Student: The target is 16S rRNA (Guanine(966)-N(2))-methyltransferase RsmD, and the binder is a 64-residue minibinder.

Target sequence: MMRITGGIHRSRKLETPKNDAVRPTSDKVRQALFNMLNSRGLVRDAIVLDAFCGTGALGLEALSQGAEQAIFIDKTKSSIDIVRQNIEILNVGGQSRVLLQDSTKIKQRSDDISQADLVFLDPPYHKGLVEKAVTALQASNWLNEECFFVIETAKDENVILDSLNIIQEKTYGDTKILCAQFS

Starting binder sequence: QYPWYYDEDDDSYYYNEAIYERFQENGEFSPAHQERRARRRERVRLLRLLEEYYGDDFDDLLAQ

In silico complex, binder last:
Amino acid sequence: MMRITGGIHRSRKLETPKNDAVRPTSDKVRQALFNMLNSRGLVRDAIVLDAFCGTGALGLEALSQGAEQAIFIDKTKSSIDIVRQNIEILNVGGQSRVLLQDSTKIKQRSDDISQADLVFLDPPYHKGLVEKAVTALQASNWLNEECFFVIETAKDENVILDSLNIIQEKTYGDTKILCAQFS
Amino acid sequence: QYPWYYDEDDDSYYYNEAIYERFQENGEFSPAHQERRARRRERVRLLRLLEEYYGDDFDDLLAQ
């Protein structure tokens, strides 16, 4: 079961894939992550980009905790359908944009959208997708120069991209969370 | 069940057409939006400087 951990939608349950064998970042890990982000002032009024959004838990948590807007991107239609359901559940449609796109091949940013301040990158592990997504998002002008990246990887996975400076790294079980900025 | 508004040009969905139109209006340049952007930028800058100055004590400092 997945639920919002803080903010104005705290305790609200989110729809998840019917196959419970696929588990997103746990509620406890997401809560700890957002405590850290909030202590650095990163969530309130942010333009959030959830680049491999899945159920939308990360972007929706950010909206609940005071982000201004969230952009939800996933190449999988079933994920897009679930995140749209969750947007309806929380009634945050006025703060949400949902893109059925591949973040590693993302289209040029529309000039009616602000660049992202806070970027969640939680792709399938061990496929080099973090680096590809950052490169594509940057090339298509989605990213504020001062944006903050939150990257989820497998514990034994390395992110190697000269344009990123890894600021912090923390491991939760088999998952590693990296915080980064442009160099 | 109202259908979401779909924009073919960028494969995006909006909750409805009114919300789509609101995103098209002044979103990037509204004075209120720009003020929130500036406030956030300054807040993040100040907290980053505090984190650099206090190091490992930063999280303890803020928890009080």

Every structure and every ranking we discuss is a model's prediction; nothing here was measured in a laboratory.

The first design combines three mutations in the binder: Gln24Arg, Glu28Tyr and Leu47Ile. How does it compare with the start?

Tutor: It ranks worse, so the start remains the best design so far. There, Gln24, on the first helix, hydrogen-bonds to target Asp112. Glu28, in the loop that follows, only grazes target residues 111 to 114, and Leu47, on the second helix, packs against target Arg40. For the new version the model settles on no reliable placement, so there are no new contacts to compare. An arginine near Asp112 looks reasonable on charge alone, and the contacts don't explain the loss.

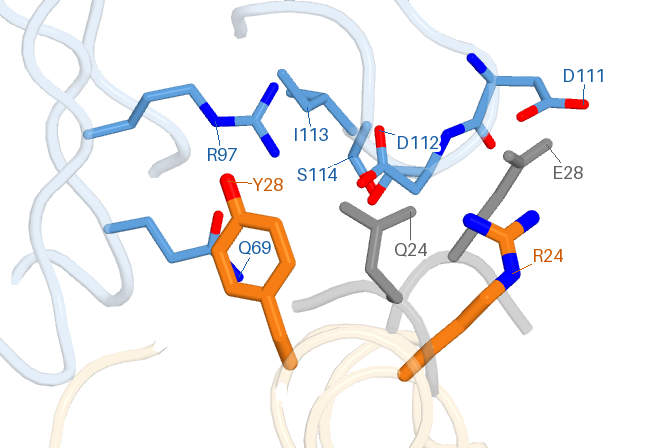
Binder mutations Gln24Arg and Glu28Tyr laid onto the earlier design's pose, with old side chains in gray, new ones in orange and target residues Gln69, Arg97, Asp111, Asp112, Ile113 and Ser114 in blue. Dashes in these pictures mark polar contacts in a single prediction; some don't hold up in repeat predictions, and the text doesn't count them.

Student: Next, from the same start, come Ile19Leu and Arg40Asn. What happens?

Tutor: Predicted affinity decreases by a large margin, and the start is kept. Binder Arg40, on the second helix, hydrogen-bonds to the backbone of target Leu42 and packs on Leu42, Asp45, Ala46 and Asp117. Ile19, on the first helix, packs on target Gly93 and Gly94. Again the new pose is unreliable. Asparagine is much shorter than arginine and carries no charge, so it probably cannot cover the same surface, though the two mutations were not separated.

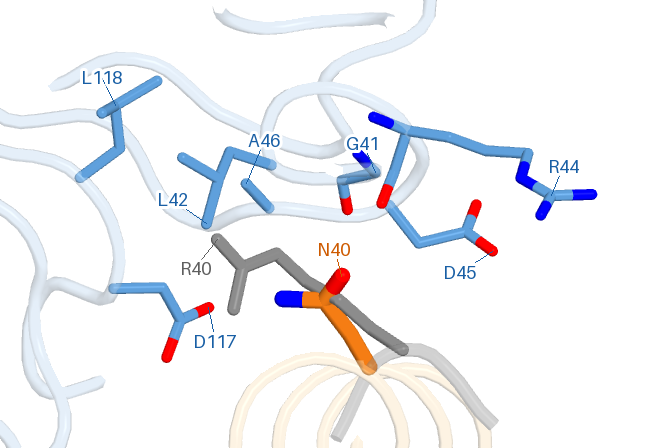
Binder mutation Arg40Asn near target residues Gly41, Leu42, Arg44, Asp45, Ala46, Asp117 and Leu118.

Student: What about Tyr14Lys, Arg41Phe and Leu47Ile together?

Tutor: Predicted binding is reduced, and the start still stands. Tyr14, on the binder's edge strand, hydrogen-bonds to target Arg97 and packs against it. Arg41 sits at the margin near target Glu146, and Leu47 packs on target Arg40. The model offers no trustworthy pose for the new trio. One plausible reason is that Lys14 would set a positive charge beside the positive Arg97, but the loss can't be pinned on one mutation.

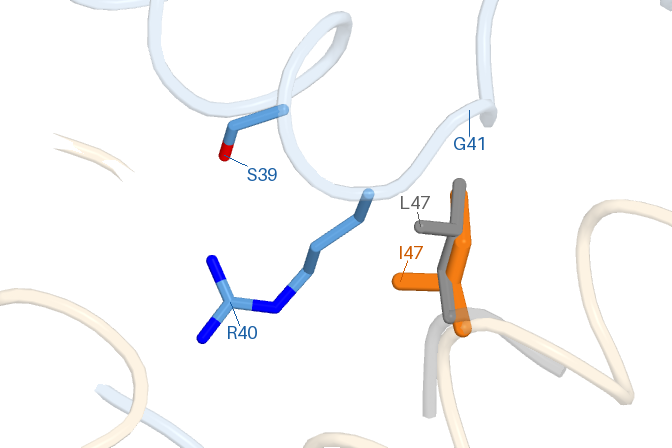
Binder mutation Leu47Ile near target residues Ser39, Arg40 and Gly41.

Student: Now the start receives Phe23Trp, Arg40Tyr and Glu51Arg. Better or worse?

Tutor: This one ranks better and becomes the best design so far, so all three mutations are carried forward. On the first helix, Phe23 packs only on target Gln69, while Trp23 also reaches Arg97, Asp112 and Ile113. Tyr40 keeps every contact that Arg40 made. At position 51, on the second helix, a salt bridge to target Arg40 gives way to a hydrogen bond with target Ser39, even though two positive charges now sit close together. The larger aromatic surface at 23 may help, but the trio shares the credit.

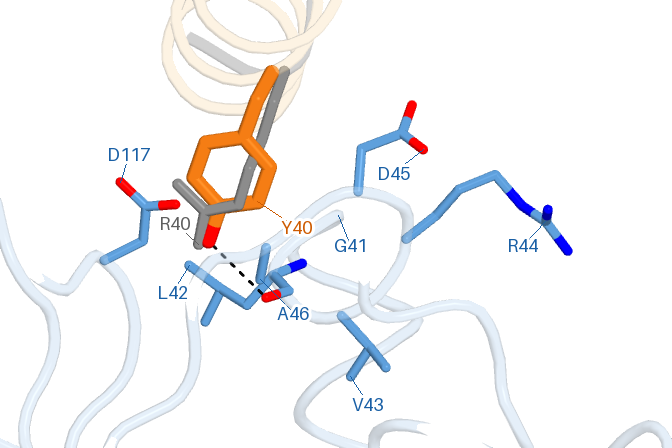
Binder mutation Arg40Tyr near target residues Gly41, Leu42, Val43, Arg44, Asp45, Ala46 and Asp117.

Student: Onto that design go Tyr13Arg and Glu28Leu. What do they do?

Tutor: They are predicted to diminish binding severely, so neither is kept. Tyr13, on the edge strand, packs on target Ile80, Arg84 and Val98, and its backbone pairs with that of Val98. Arg13 keeps none of this, and the whole binder shifts. Trp4 loses its contacts with target Arg84 and Glu88. Leu28 does gain packing on Asp112, which evidently doesn't make up for the rest. A positive side chain is likely a poor fit beside Arg84.

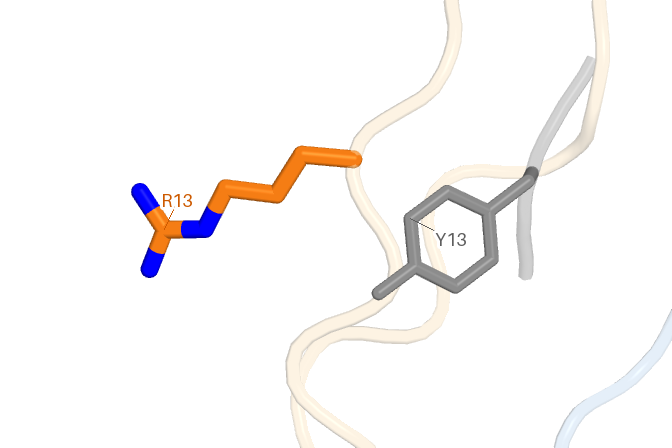
Binder mutation Tyr13Arg, with the old binder laid onto the new pose; no target residue is close enough to be drawn.

Student: Would Tyr13Trp, combined with Tyr40Ile and Leu47Ile, fare differently?

Tutor: No, it also ranks far worse, and the best design so far is unchanged. No dependable pose emerges, so only the old contacts can guide us. Tyr13 has the role just described, and Tyr40 hydrogen-bonds to the backbone of target Leu42. Isoleucine's side chain cannot form a hydrogen bond, which may be part of the loss. How much Trp13 contributes remains open.

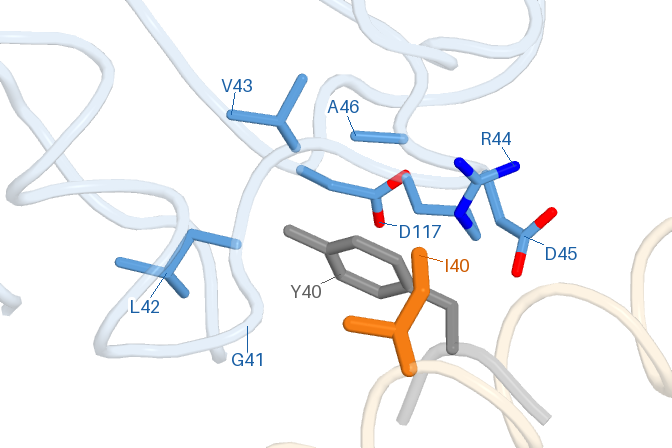
Binder mutation Tyr40Ile near target residues Gly41, Leu42, Val43, Arg44, Asp45, Ala46 and Asp117.

Student: Then Phe29Pro, Phe58Tyr and Leu62Ile are tried together. Any effect?

Tutor: Predicted binding is essentially unchanged, so they are not adopted. Phe29, in the loop after the first helix, packs on target Asp112, Ile113 and Ser114, and Pro29 loses all of that. On the third helix, Tyr58 gains a hydrogen bond to the backbone of target Ser39, while Ile62 packs on Ser39 just as leucine did. The losses and gains may simply offset each other.

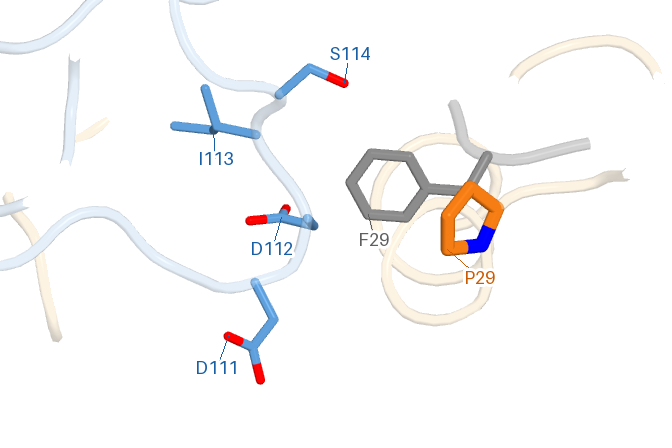
Binder mutation Phe29Pro near target residues Asp111, Asp112, Ile113 and Ser114.

Student: The next pair is Tyr15Ala and Leu47Ile. Where does it land?

Tutor: It ranks better, and both mutations join the best design so far. Tyr15, in the loop after the strand, packed on target Glu88 and Gly93; Ala15 keeps only Gly93. Binder Tyr2 now packs on Glu88 and hydrogen-bonds to target Asn91, perhaps because the smaller alanine leaves it room. There is a cost, since Asp10 and Ser12 lose their contacts with target Arg97. Ile47 still packs on target Arg40, so its share of the gain is unclear.

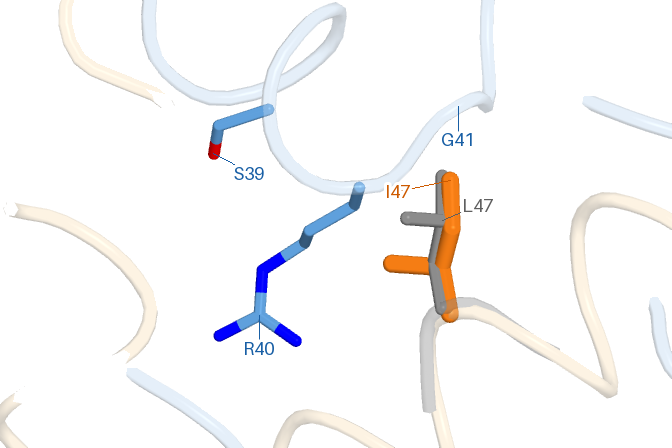
Binder mutation Leu47Ile near target residues Ser39, Arg40 and Gly41.

Student: Does Asp10Tyr, with Val44Ile and Gln64Met, add anything?

Tutor: Hardly; it ranks about level and is set aside. In the loop before the strand, Tyr10 keeps its backbone hydrogen bond to target Gln101 and adds packing on Lys107, Ser110 and Ile113, plus hydrogen bonds to the backbone of Gln108 and Ser110. Ile44 extends its packing from target Leu42 to Gly41, and position 64 touches nothing steadily. The contacts don't explain why so many additions bring no predicted gain.

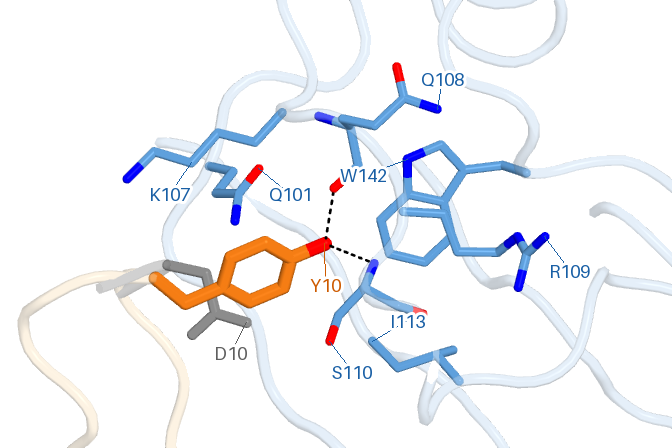
Binder mutation Asp10Tyr near target residues Gln101, Lys107, Gln108, Arg109, Ser110, Ile113 and Trp142.

Student: What follows from Asp11Asn plus Gln24Glu?

Tutor: A large predicted loss, so the best design so far stays. On the strand, Asn11 keeps its backbone pairing with target Leu100 but gives up the salt bridge to target Lys107. Glu24 loses the hydrogen bond to target Asp112 that Gln24 made. Two negative charges there would repel, a likely contributor, though this pair alone cannot say which mutation matters more.

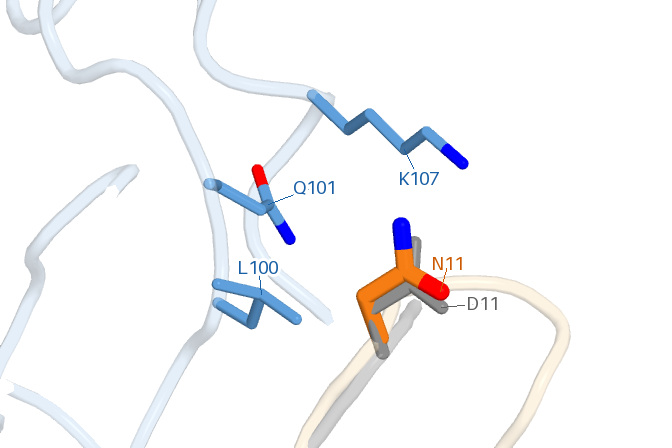
Binder mutation Asp11Asn near target residues Leu100, Gln101 and Lys107.

Student: And Tyr2Asn, Asp11Ile and Tyr13Glu?

Tutor: That trio also ranks far worse and is dropped. All three positions lose steady contact with the target as the binder shifts. Gone are Tyr2's contacts with Glu88, Gly93 and Asn91, Asp11's with Leu100 and Lys107, and Tyr13's with Ile80, Arg84 and Val98. Replacing two broad aromatic rings with smaller polar or charged groups probably weakens the packing, but the damage can't be divided among the three.

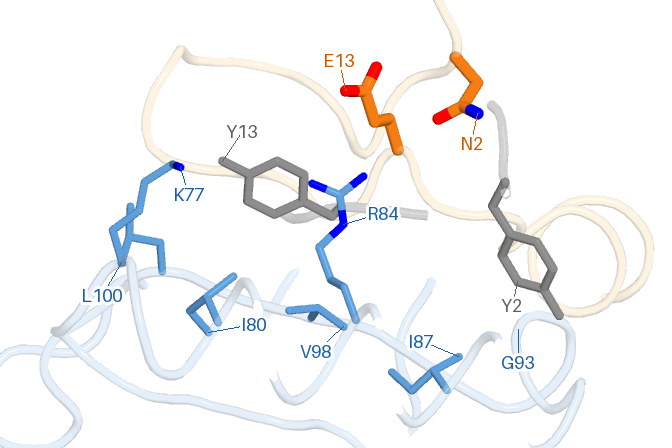
Binder mutations Tyr2Asn and Tyr13Glu near target residues Lys77, Ile80, Arg84, Ile87, Gly93, Val98 and Leu100.

Student: Now Ser12Ala, Glu28Arg and Tyr40Arg go onto the best design so far. What is the verdict?

Tutor: Together they are predicted to boost binding, and all three are carried forward. Ala12, on the strand, packs on target Leu99 as serine did. Arg28 bonds with the backbone of target Asp111 and Asp112 and packs on residues 112 to 114, despite lying near the like-charged Arg109. Arg40 keeps tyrosine's contacts and adds a salt bridge to target Asp117. Placing positive charge near these aspartates plausibly helps, but no single mutation earns the credit.

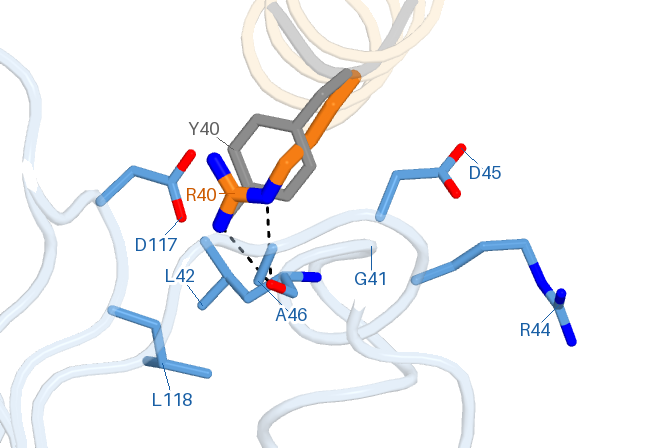
Binder mutation Tyr40Arg near target residues Gly41, Leu42, Arg44, Asp45, Ala46, Asp117 and Leu118.

Student: Suppose Arg40Tyr is reversed back in, alongside Gln1Met and Gln24Lys?

Tutor: The ranking barely moves, so the best design so far keeps Arg40. Tyr40 gives up the salt bridge to target Asp117 but holds its other contacts. Lys24 swaps a hydrogen bond with target Asp112 for a salt bridge and packing. Met1, like Gln1, only brushes Glu88. One charge pairing lost and another gained may roughly cancel.

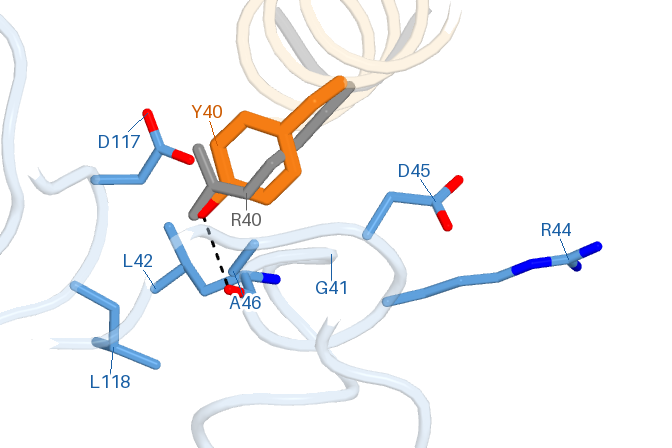
Binder mutation Arg40Tyr near target residues Gly41, Leu42, Arg44, Asp45, Ala46, Asp117 and Leu118.

Student: And if Arg40Tyr and Gln1Met come with Ile19Val instead?

Tutor: Predicted affinity again stays about the same, and nothing is adopted. Val19 is slightly smaller than isoleucine and makes only marginal contact with target Gly93 and Gly94. Tyr40 once more lacks the Asp117 salt bridge, yet no clear penalty appears. Tyrosine's remaining contacts may be enough at this position.

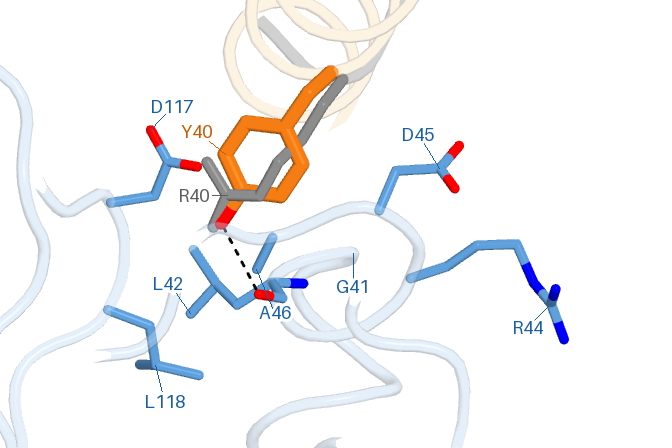
Binder mutation Arg40Tyr in the design with Ile19Val, near target residues Gly41, Leu42, Arg44, Asp45, Ala46, Asp117 and Leu118.

Student: Asp11Asn returns, this time with Arg41Lys and Arg45His. Does it hurt again?

Tutor: Not noticeably: predicted binding is unchanged, and the best design so far stands. Asn11 again loses the salt bridge to target Lys107 while keeping its contacts with Leu100. His45, on the second helix, loses a salt bridge to target Glu146, and Lys41 stays marginal. Since Asn11 is tolerated here, Gln24Glu becomes the likelier culprit in the earlier pairing, although the surrounding design has changed since then.

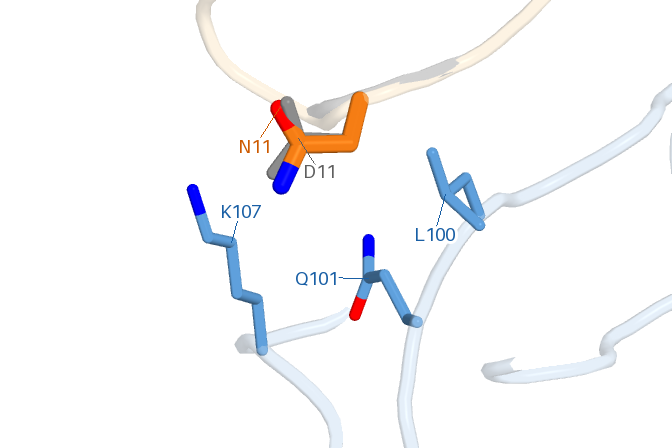
Binder mutation Asp11Asn near target residues Leu100, Gln101 and Lys107.

Student: How do Tyr13Glu, Gln24Ser and Arg36Phe do?

Tutor: Much worse in the predicted ranking, so they are rejected. None of the three new residues holds steady contact, and the binder moves. Lost are Tyr13's packing and strand pairing, Gln24's hydrogen bond to target Asp112, and Arg36's salt bridge to target Glu68. Phenylalanine has no charge to offer Glu68, one plausible part of the loss. Binder Arg37 picks up Glu68 instead, without rescuing the design.

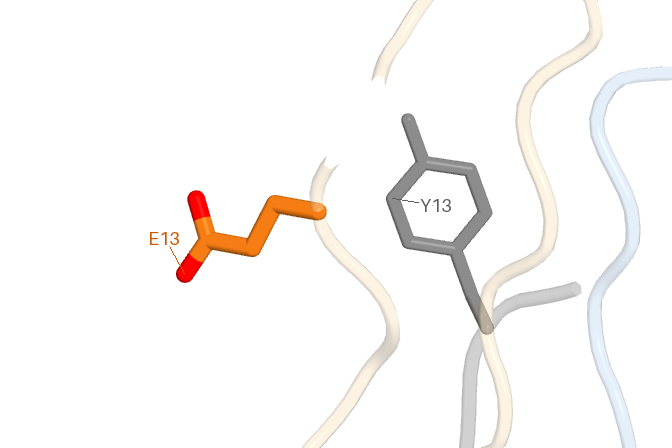
Binder mutation Tyr13Glu, with the old binder laid onto the new pose; no target residue is close enough to be drawn.

Student: What about Trp23Glu, Arg40Lys and Ile47Lys?

Tutor: A large predicted loss again, and the best design so far is retained. Trp23 packs across target residues 94 to 97, whereas Glu23 offers only a salt bridge to Arg97. Lys40 keeps the packing and the Asp117 salt bridge but loses the hydrogen bond to Leu42. Lys47 still packs on target Arg40, now with like charges. Losing the broad aromatic surface at 23 is a likely factor, though not an isolated one.

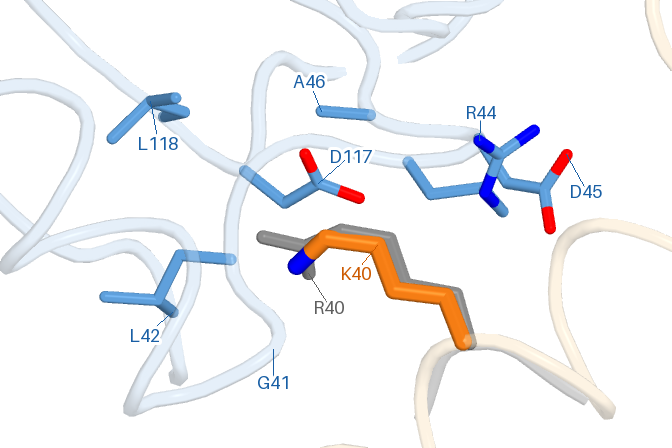
Binder mutation Arg40Lys near target residues Gly41, Leu42, Arg44, Asp45, Ala46, Asp117 and Leu118.

Student: And Gln1Met with Glu8Pro?

Tutor: It ranks worse and is not kept. Met1 loses its faint touch on target Glu88, and Pro8, in the loop before the strand, stays as marginal near Lys107 as glutamate was. Binder Arg51 also stops packing on target Arg40. Gln1Met was harmless in two earlier combinations, so suspicion falls on Glu8Pro, perhaps because proline stiffens the loop. The contacts themselves don't settle it.

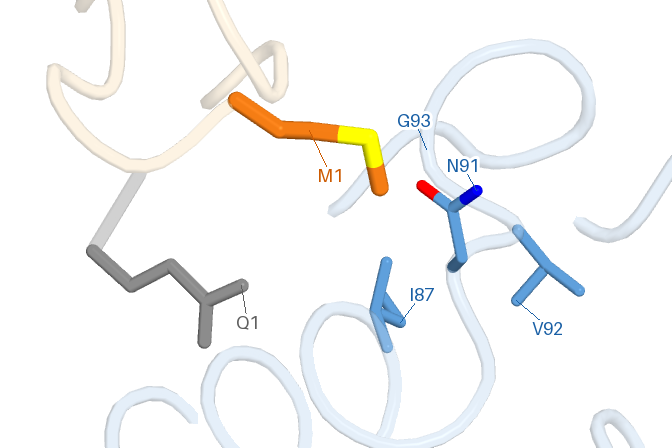
Binder mutation Gln1Met, with the old binder laid onto the new pose, near target residues Ile87, Asn91, Val92 and Gly93.

Student: So which design finishes on top?

Tutor: The one that brought in Ser12Ala, Glu28Arg and Tyr40Arg. It ranks far better than the start, from which it differs by Ser12Ala, Tyr15Ala, Phe23Trp, Glu28Arg, Leu47Ile and Glu51Arg; position 40 is arginine again.

Final binder sequence: QYPWYYDEDDDAYYANEAIYERWQENGRFSPAHQERRARRRERVRLIRLLREYYGDDFDDLLAQ

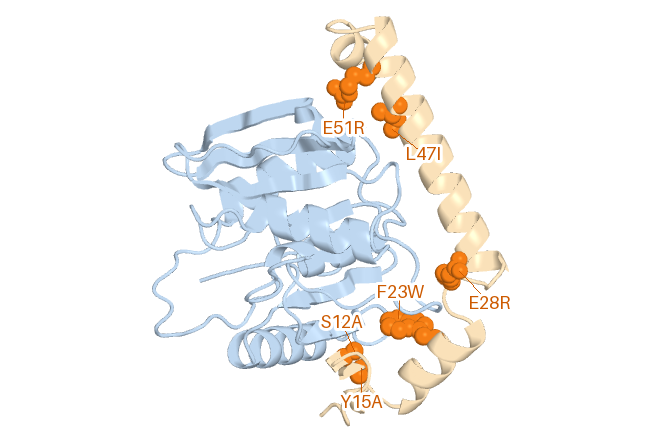
The whole final complex, with the target in pale blue, the binder in pale orange and the side chains that differ from the start as orange spheres.

Student: What, then, does this target want from a binder?

Tutor: The predictions favor an edge strand, binder residues 11 to 13, pairing with target Val98 and Leu100. Tyr13 looks central: arginine, tryptophan and glutamate there all appeared in designs that ranked far worse, always with other mutations. Asp11 can reach Lys107, but asparagine was tolerated once, so that salt bridge seems helpful rather than essential.

Around the strand, they favor a broad aromatic at 23, a small residue at 15 and tyrosine at 2. Near the target's acidic 111 to 114 stretch, Arg28 suits, and position 24 seems to accept glutamine or lysine. Glutamate there is best avoided, and arginine did not help in its one combination.

On the second helix, position 40 wants a long side chain that can hydrogen-bond to Leu42 and cover its neighbors. Arginine and tyrosine both serve, while asparagine, isoleucine and lysine came only in losing combinations. Arg36 suits Glu68, and Arg51 works beside Ser39 despite nearby Arg40.

Finally, be wary of proline at 8, and don't simply count contacts: Tyr10 added many without any predicted gain.